User: Which surface of 50S ribosomal protein L17 from Armatimonas does this nanobody cover?

Target sequence: MRHRIGGRQFGLASDARIALLKGLLRSMIIYKKIETTEARAKEIQPMVEKLVTRAKDDSVHSRRIARAAIGGKSASDEDIVKELFTVIAPNFKDRPGGYTRMAHKSVRRGDGAPVVVLEFVND

Starting nanobody: QVQLVETGGGLVQTGGSLRLSCKASGRTSSIIDMGWFRQAPGKERDFVAKITIRFGIPTYADSVKGRFTISRDNASNMVYLLMNNLKPEDTAVYYCAAATRYIALLNPEDQFDYWGQGTQVTVSS

In silico complex, binder last:
Amino acid sequence: MRHRIGGRQFGLASDARIALLKGLLRSMIIYKKIETTEARAKEIQPMVEKLVTRAKDDSVHSRRIARAAIGGKSASDEDIVKELFTVIAPNFKDRPGGYTRMAHKSVRRGDGAPVVVLEFVND
Amino acid sequence: QVQLVETGGGLVQTGGSLRLSCKASGRTSSIIDMGWFRQAPGKERDFVAKITIRFGIPTYADSVKGRFTISRDNASNMVYLLMNNLKPEDTAVYYCAAATRYIALLNPEDQFDYWGQGTQVTVSS
Repeated sequence: MRHRIGGRQFGLASDARIALLKGLLRSMIIYKKIETTEARAKEIQPMVEKLVTRAKDDSVHSRRIARAAIGGKSASDEDIVKELFTVIAPNFKDRPGGYTRMAHKSVRRGDGAPVVVLEFVND
Repeated sequence: QVQLVETGGGLVQTGGSLRLSCKASGRTSSIIDMGWFRQAPGKERDFVAKITIRFGIPTYADSVKGRFTISRDNASNMVYLLMNNLKPEDTAVYYCAAATRYIALLNPEDQFDYWGQGTQVTVSS
């Protein structure tokens, strides 16, 4: 049975994974450059780029979607949403996609997982 | 390079308060986070609190939540730790630390590149 995923067991793993991904999305907006495993970077890269594309159309609706994606309801999360819409997305208004790049950096000790830098591209 | 200097340590009775200050100098524009760690004699260094410099977003160790407040003044390159309702277990050398990059894979301590000399906080019974 160790290969079977039950609904509750699977749901708990999904909740922890969702929280991790929301944390990485926030960190991308805050720091604009992060180091993480290649697997996680490949997972969040399309999510970050969708956020940027949506943020090009600044509305109450698009800000609500972005706030939900980064998991915030605090005042500090409002500043992060504001950064996405007023600083990050306008830098890419004339670019249809490809807002981030991934560069290999190293392998992690212990398990040898590839480590990459994920960052927003310069104009 | 970044230099960090802590002040404000001292002796205080249980239930008392202290405010620690940390002045950053040098290449301070590269700093993305500042924080506080503490080390009691014979123990490993423990995370206390950190704050993002750009957004002022605080993070606290569970042991200090509700009692300690981290804040920053970007104009003066200062970070503060207001410590209220101090307990004997808060006795330690407190270190200011600064980070210049974010690595999602690391423990909180390993994020920080630059360290101060430390200031002693002693909480008496």

Expert: It covers a helical patch and the neighbouring strand. In CDR1, I32 and D33 meet target Y31. In CDR2, R54 forms a salt bridge with target E83, while F55 and I57 lie against the helices. CDR3 pairs with the strand through backbone hydrogen bonds to target E35. Numbering is sequential along each chain, without an antibody scheme. All structures and binding effects here are computed, not measured.

User: What does D33E do?

Expert: The mutant is far less likely to bind, by the model. Binder D33 rests against target Y31 and hydrogen-bonds to it, whereas with glutamate the nanobody cannot be placed reliably. The charge is unchanged, so the extra length may be the problem.

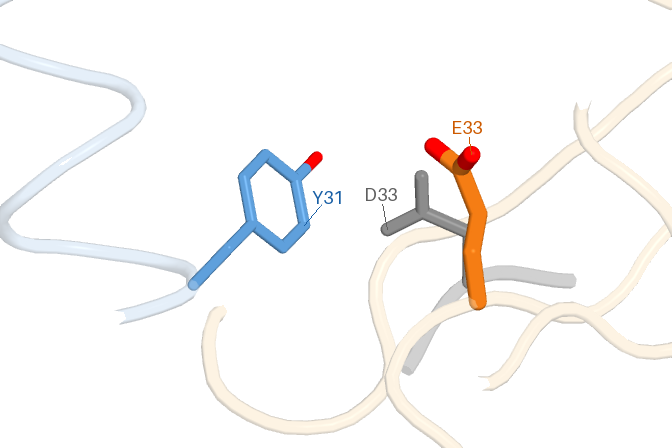
D33E beside target Y31, with the old side chain gray, the new one orange and target residues blue. Throughout, dashed lines are the polar contacts of just the one model drawn; the text counts only contacts that most of the models share.

User: And F55H, in CDR2?

Expert: Predicted binding becomes less likely. Phenylalanine contacts target I30, D79 and E83. Histidine keeps I30 and E83, hydrogen-bonding to the latter, but loses D79. Elsewhere, binder I57 gains target I30 and binder L105 loses target T37. The new bond apparently cannot replace the fit of a nonpolar ring.

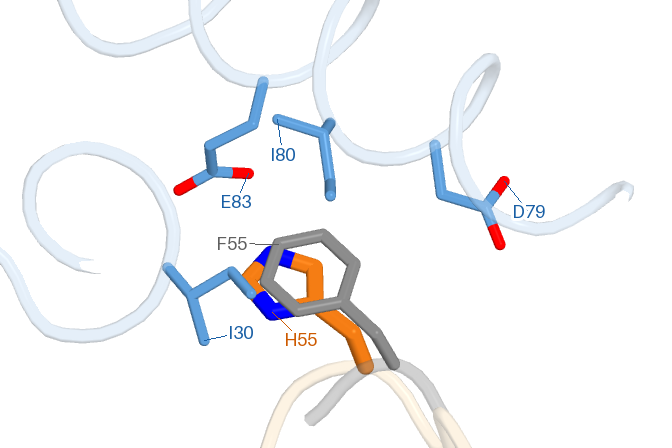
F55H with target I30, D79, I80 and E83.

User: What about I57S?

Expert: By the model, the chance of binding is about the same. Isoleucine lies against target S76 and I80, while serine only grazes S76. Binder F55 picks up target I80, which may compensate. The starting design remains the reference.

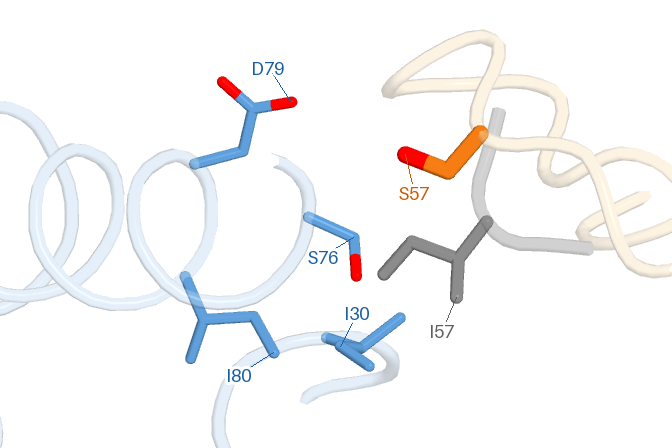
I57S with target I30, S76, D79 and I80.

User: How does L105N fare in CDR3?

Expert: This mutant is more likely to bind, by the model, and becomes the reference. Leucine contacts target T36, T37 and V115; asparagine gives these up and just brushes target L20. A polar side chain may suit this spot, but the contacts do not explain the gain.

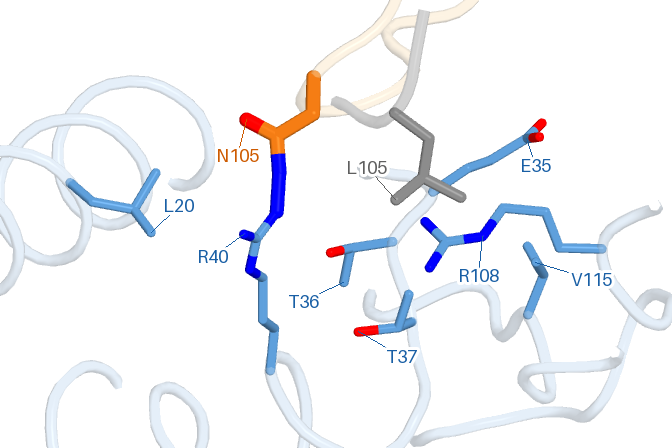
L105N with nearby target residues, including L20, T36, T37 and V115.

User: With N105 in place, what does D33Y do?

Expert: It makes binding far less likely in the prediction. Aspartate's hydrogen-bonded contact with target Y31 gives way to an uncertain placement of the whole nanobody. An aromatic ring may not fit where the short carboxylate sits.

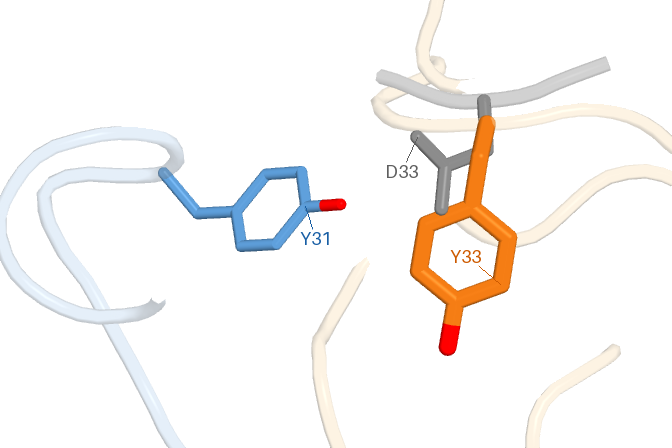
D33Y beside target Y31.

User: And next door, I32E?

Expert: The model makes this mutant less likely to bind. Isoleucine leans on target Y31, which glutamate hardly reaches. A branched hydrocarbon is probably a better partner for that ring than a charged group that prefers water.

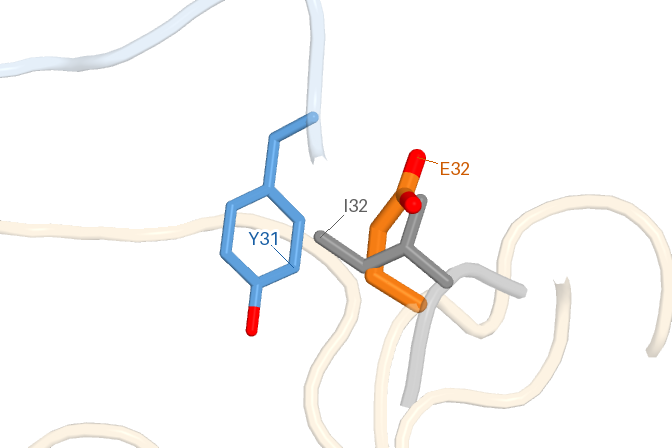
I32E beside target Y31.

User: What happens with D33M?

Expert: The computed likelihood of binding falls. Methionine loses aspartate's hydrogen bond to target Y31 and keeps only a faint contact, while binder I57 loses target I80. A flexible, nonpolar chain seems to be accommodated without doing aspartate's job.

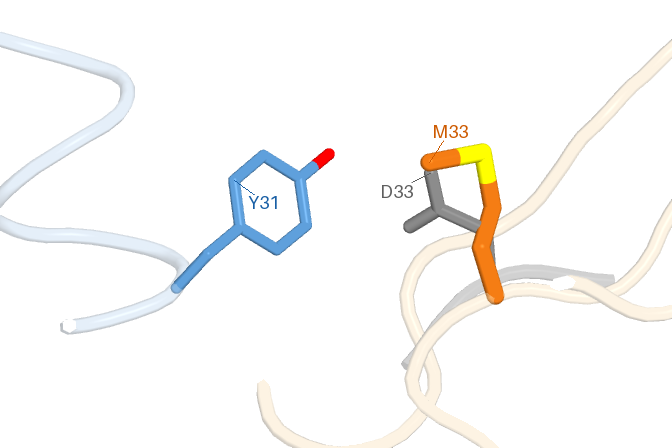
D33M beside target Y31.

User: How about F55Y?

Expert: Binding is far less likely, by the model. Like histidine, tyrosine keeps target I30 and E83, adds a hydrogen bond to E83 and loses D79. Both results suggest that this site prefers a ring without polar groups, though the contacts do not explain why tyrosine costs so much.

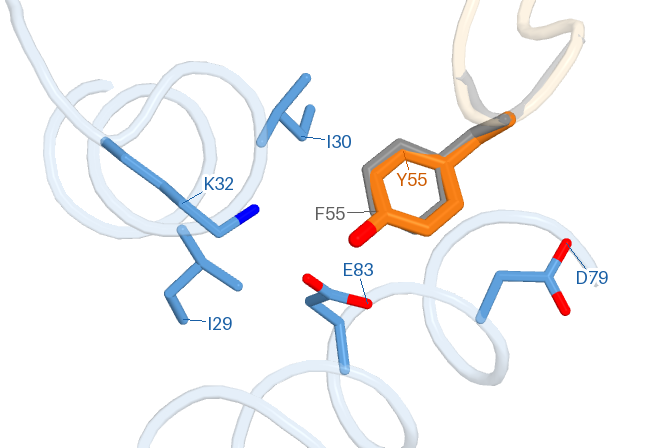
F55Y with target I29, I30, K32, D79 and E83.

User: What does T52W do in CDR2?

Expert: It leaves the nanobody far less likely to bind, according to the model. Threonine sits against target Y31, and with tryptophan no dependable arrangement emerges. The large double ring probably crowds this part of the interface.

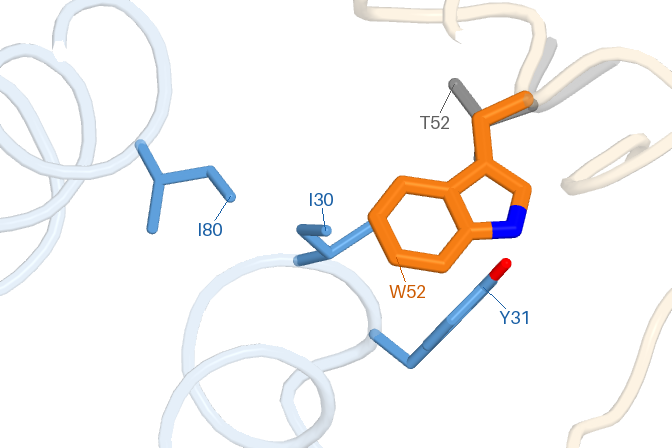
T52W with target I30, Y31 and I80.

User: And A104I, in CDR3?

Expert: The mutant is predicted to be less likely to bind. Alanine contacts target T36 and makes a backbone hydrogen bond to target E35. Isoleucine keeps both and adds target L24 and I34, so the contacts alone do not explain the loss. Its bulk might strain the strand pairing.

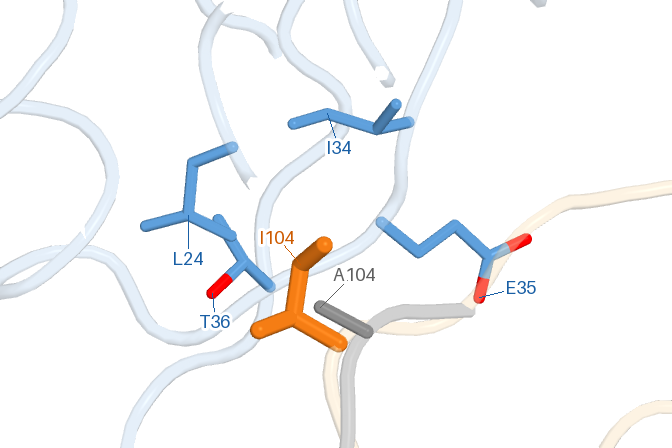
A104I with target L24, I34, E35 and T36.

User: What about D33K?

Expert: The modelled chance of binding drops sharply. Where aspartate hydrogen-bonds to target Y31, lysine yields no trustworthy complex. It both reverses the charge and lengthens the side chain, and either could matter.

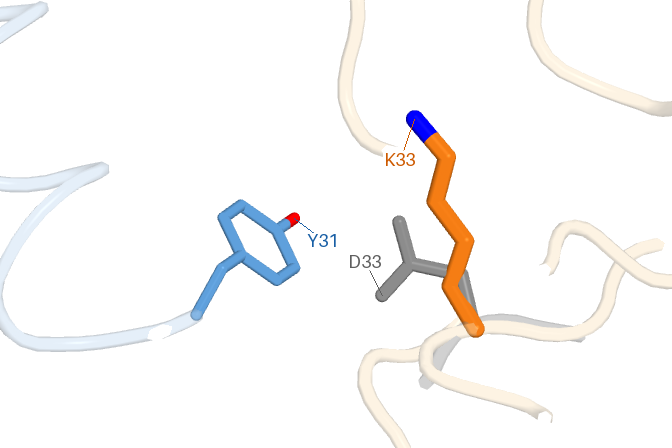
D33K beside target Y31.

User: And D33R?

Expert: This mutant is also far less likely to bind, by the model. Its position is too uncertain to say what replaces the bond to target Y31. Since glutamate fares badly too, positive charge is unlikely to be the whole explanation.

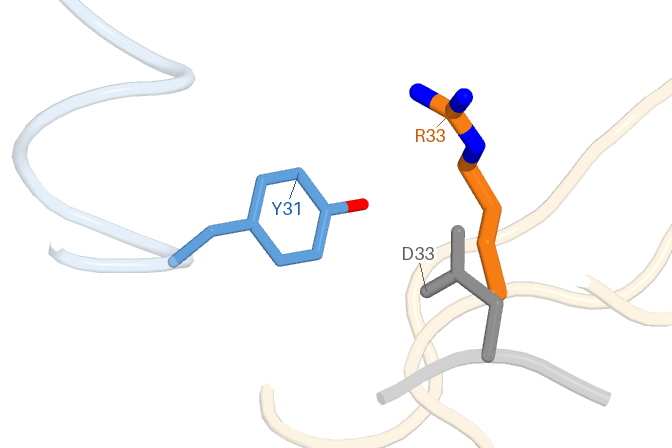
D33R beside target Y31.

User: What does R101E do in CDR3?

Expert: Binding becomes far less likely, the model predicts. Arginine lightly touches target E35. Glutamate forms a salt bridge with target K33 but also brings its negative charge close to E35. Repulsion beside the paired strand plausibly outweighs the new bridge.

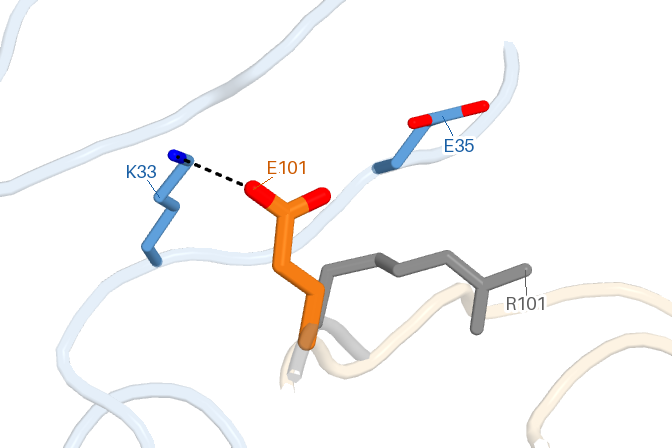
R101E with target K33 and E35.

User: How does Y102D fare?

Expert: It is about as likely to bind as the reference, by the model, and is not kept. Tyrosine contacts target S27, Y31 and I34 and makes a backbone hydrogen bond to E35; aspartate merely skims target Y31 and K33. The nanobody shifts, so its I103 trades target E35 for K33 and I34, and its A104 gains target Y31. These new contacts may offset the losses.

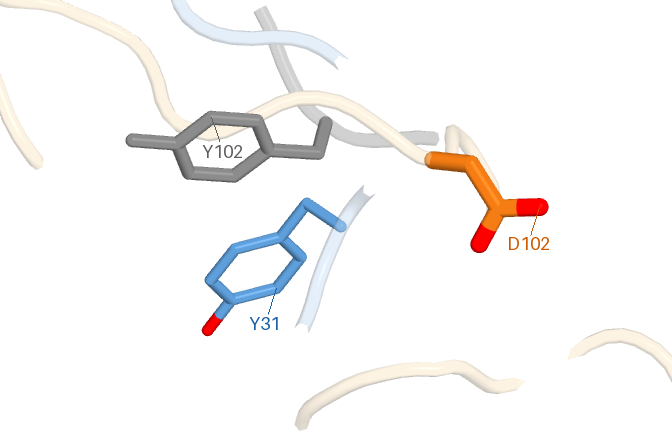
Y102D beside target Y31, with the old binder laid onto the new pose.

User: What about T52I?

Expert: By the model, binding is more likely, and this mutant becomes the reference. Threonine contacts target Y31, while isoleucine reaches both I30 and Y31. It is branched like threonine but nonpolar, and probably covers this hydrophobic patch without the crowding suspected for tryptophan.

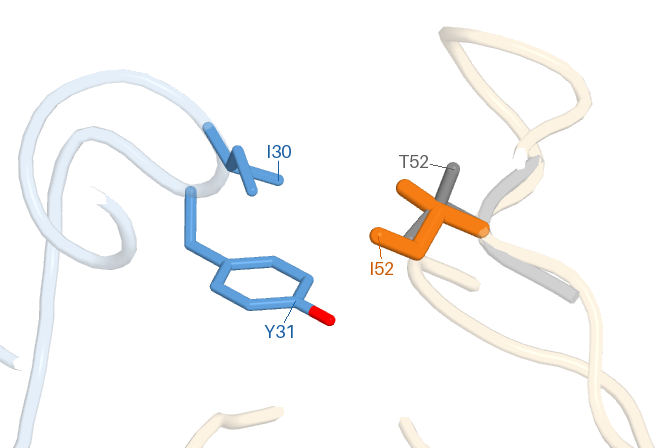
T52I with target I30 and Y31.

User: With I52 in place, what does D33Y do?

Expert: Again the mutant is far less likely to bind in the prediction. The reference retains aspartate's hydrogen bond to target Y31, while the tyrosine mutant has no reliable placement. The added contact at binder position 52 does not appear to relax the preference for aspartate.

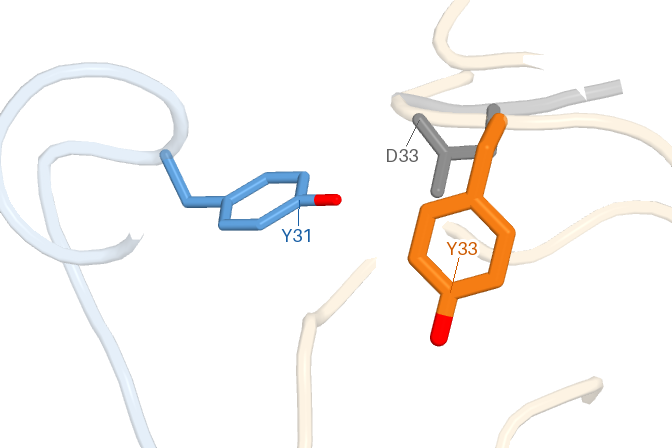
D33Y beside target Y31.

User: Which design is best overall?

Expert: The T52I/L105N mutant, which by the model is far more likely to bind than the starting nanobody and has a confidently predicted interface.

Final nanobody: QVQLVETGGGLVQTGGSLRLSCKASGRTSSIIDMGWFRQAPGKERDFVAKIIIRFGIPTYADSVKGRFTISRDNASNMVYLLMNNLKPEDTAVYYCAAATRYIANLNPEDQFDYWGQGTQVTVSS

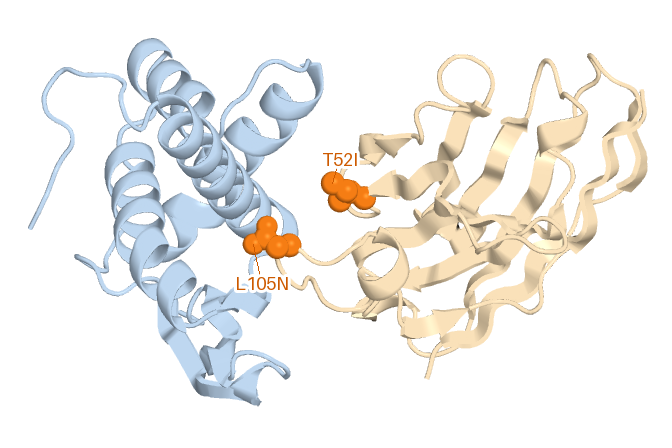
The whole final complex, with the target pale blue, the binder pale orange and the T52I/L105N side chains as orange spheres.

User: What does this target want from a binder?

Expert: The predictions favor a close fit around target I30 and Y31. On the binder, that means aspartate at 33, where every replacement tried does worse, isoleucine at 32 and 52, and phenylalanine at 55. Binder R54 keeps its salt bridge to target E83, though no mutant tests it.

Along the target strand, they favor backbone pairing with E35, a small alanine at binder position 104 and asparagine over leucine at 105. Binder positions 57 and 102 each tolerate the smaller polar residue tried, with contacts rearranging around them.

They disfavor glutamate at binder positions 32 and 101, tryptophan at 52 and polar rings at 55. An added hydrogen bond, salt bridge or nonpolar contact is not enough to raise predicted binding here; the side chain's size and charge also seem to need to suit its neighbours.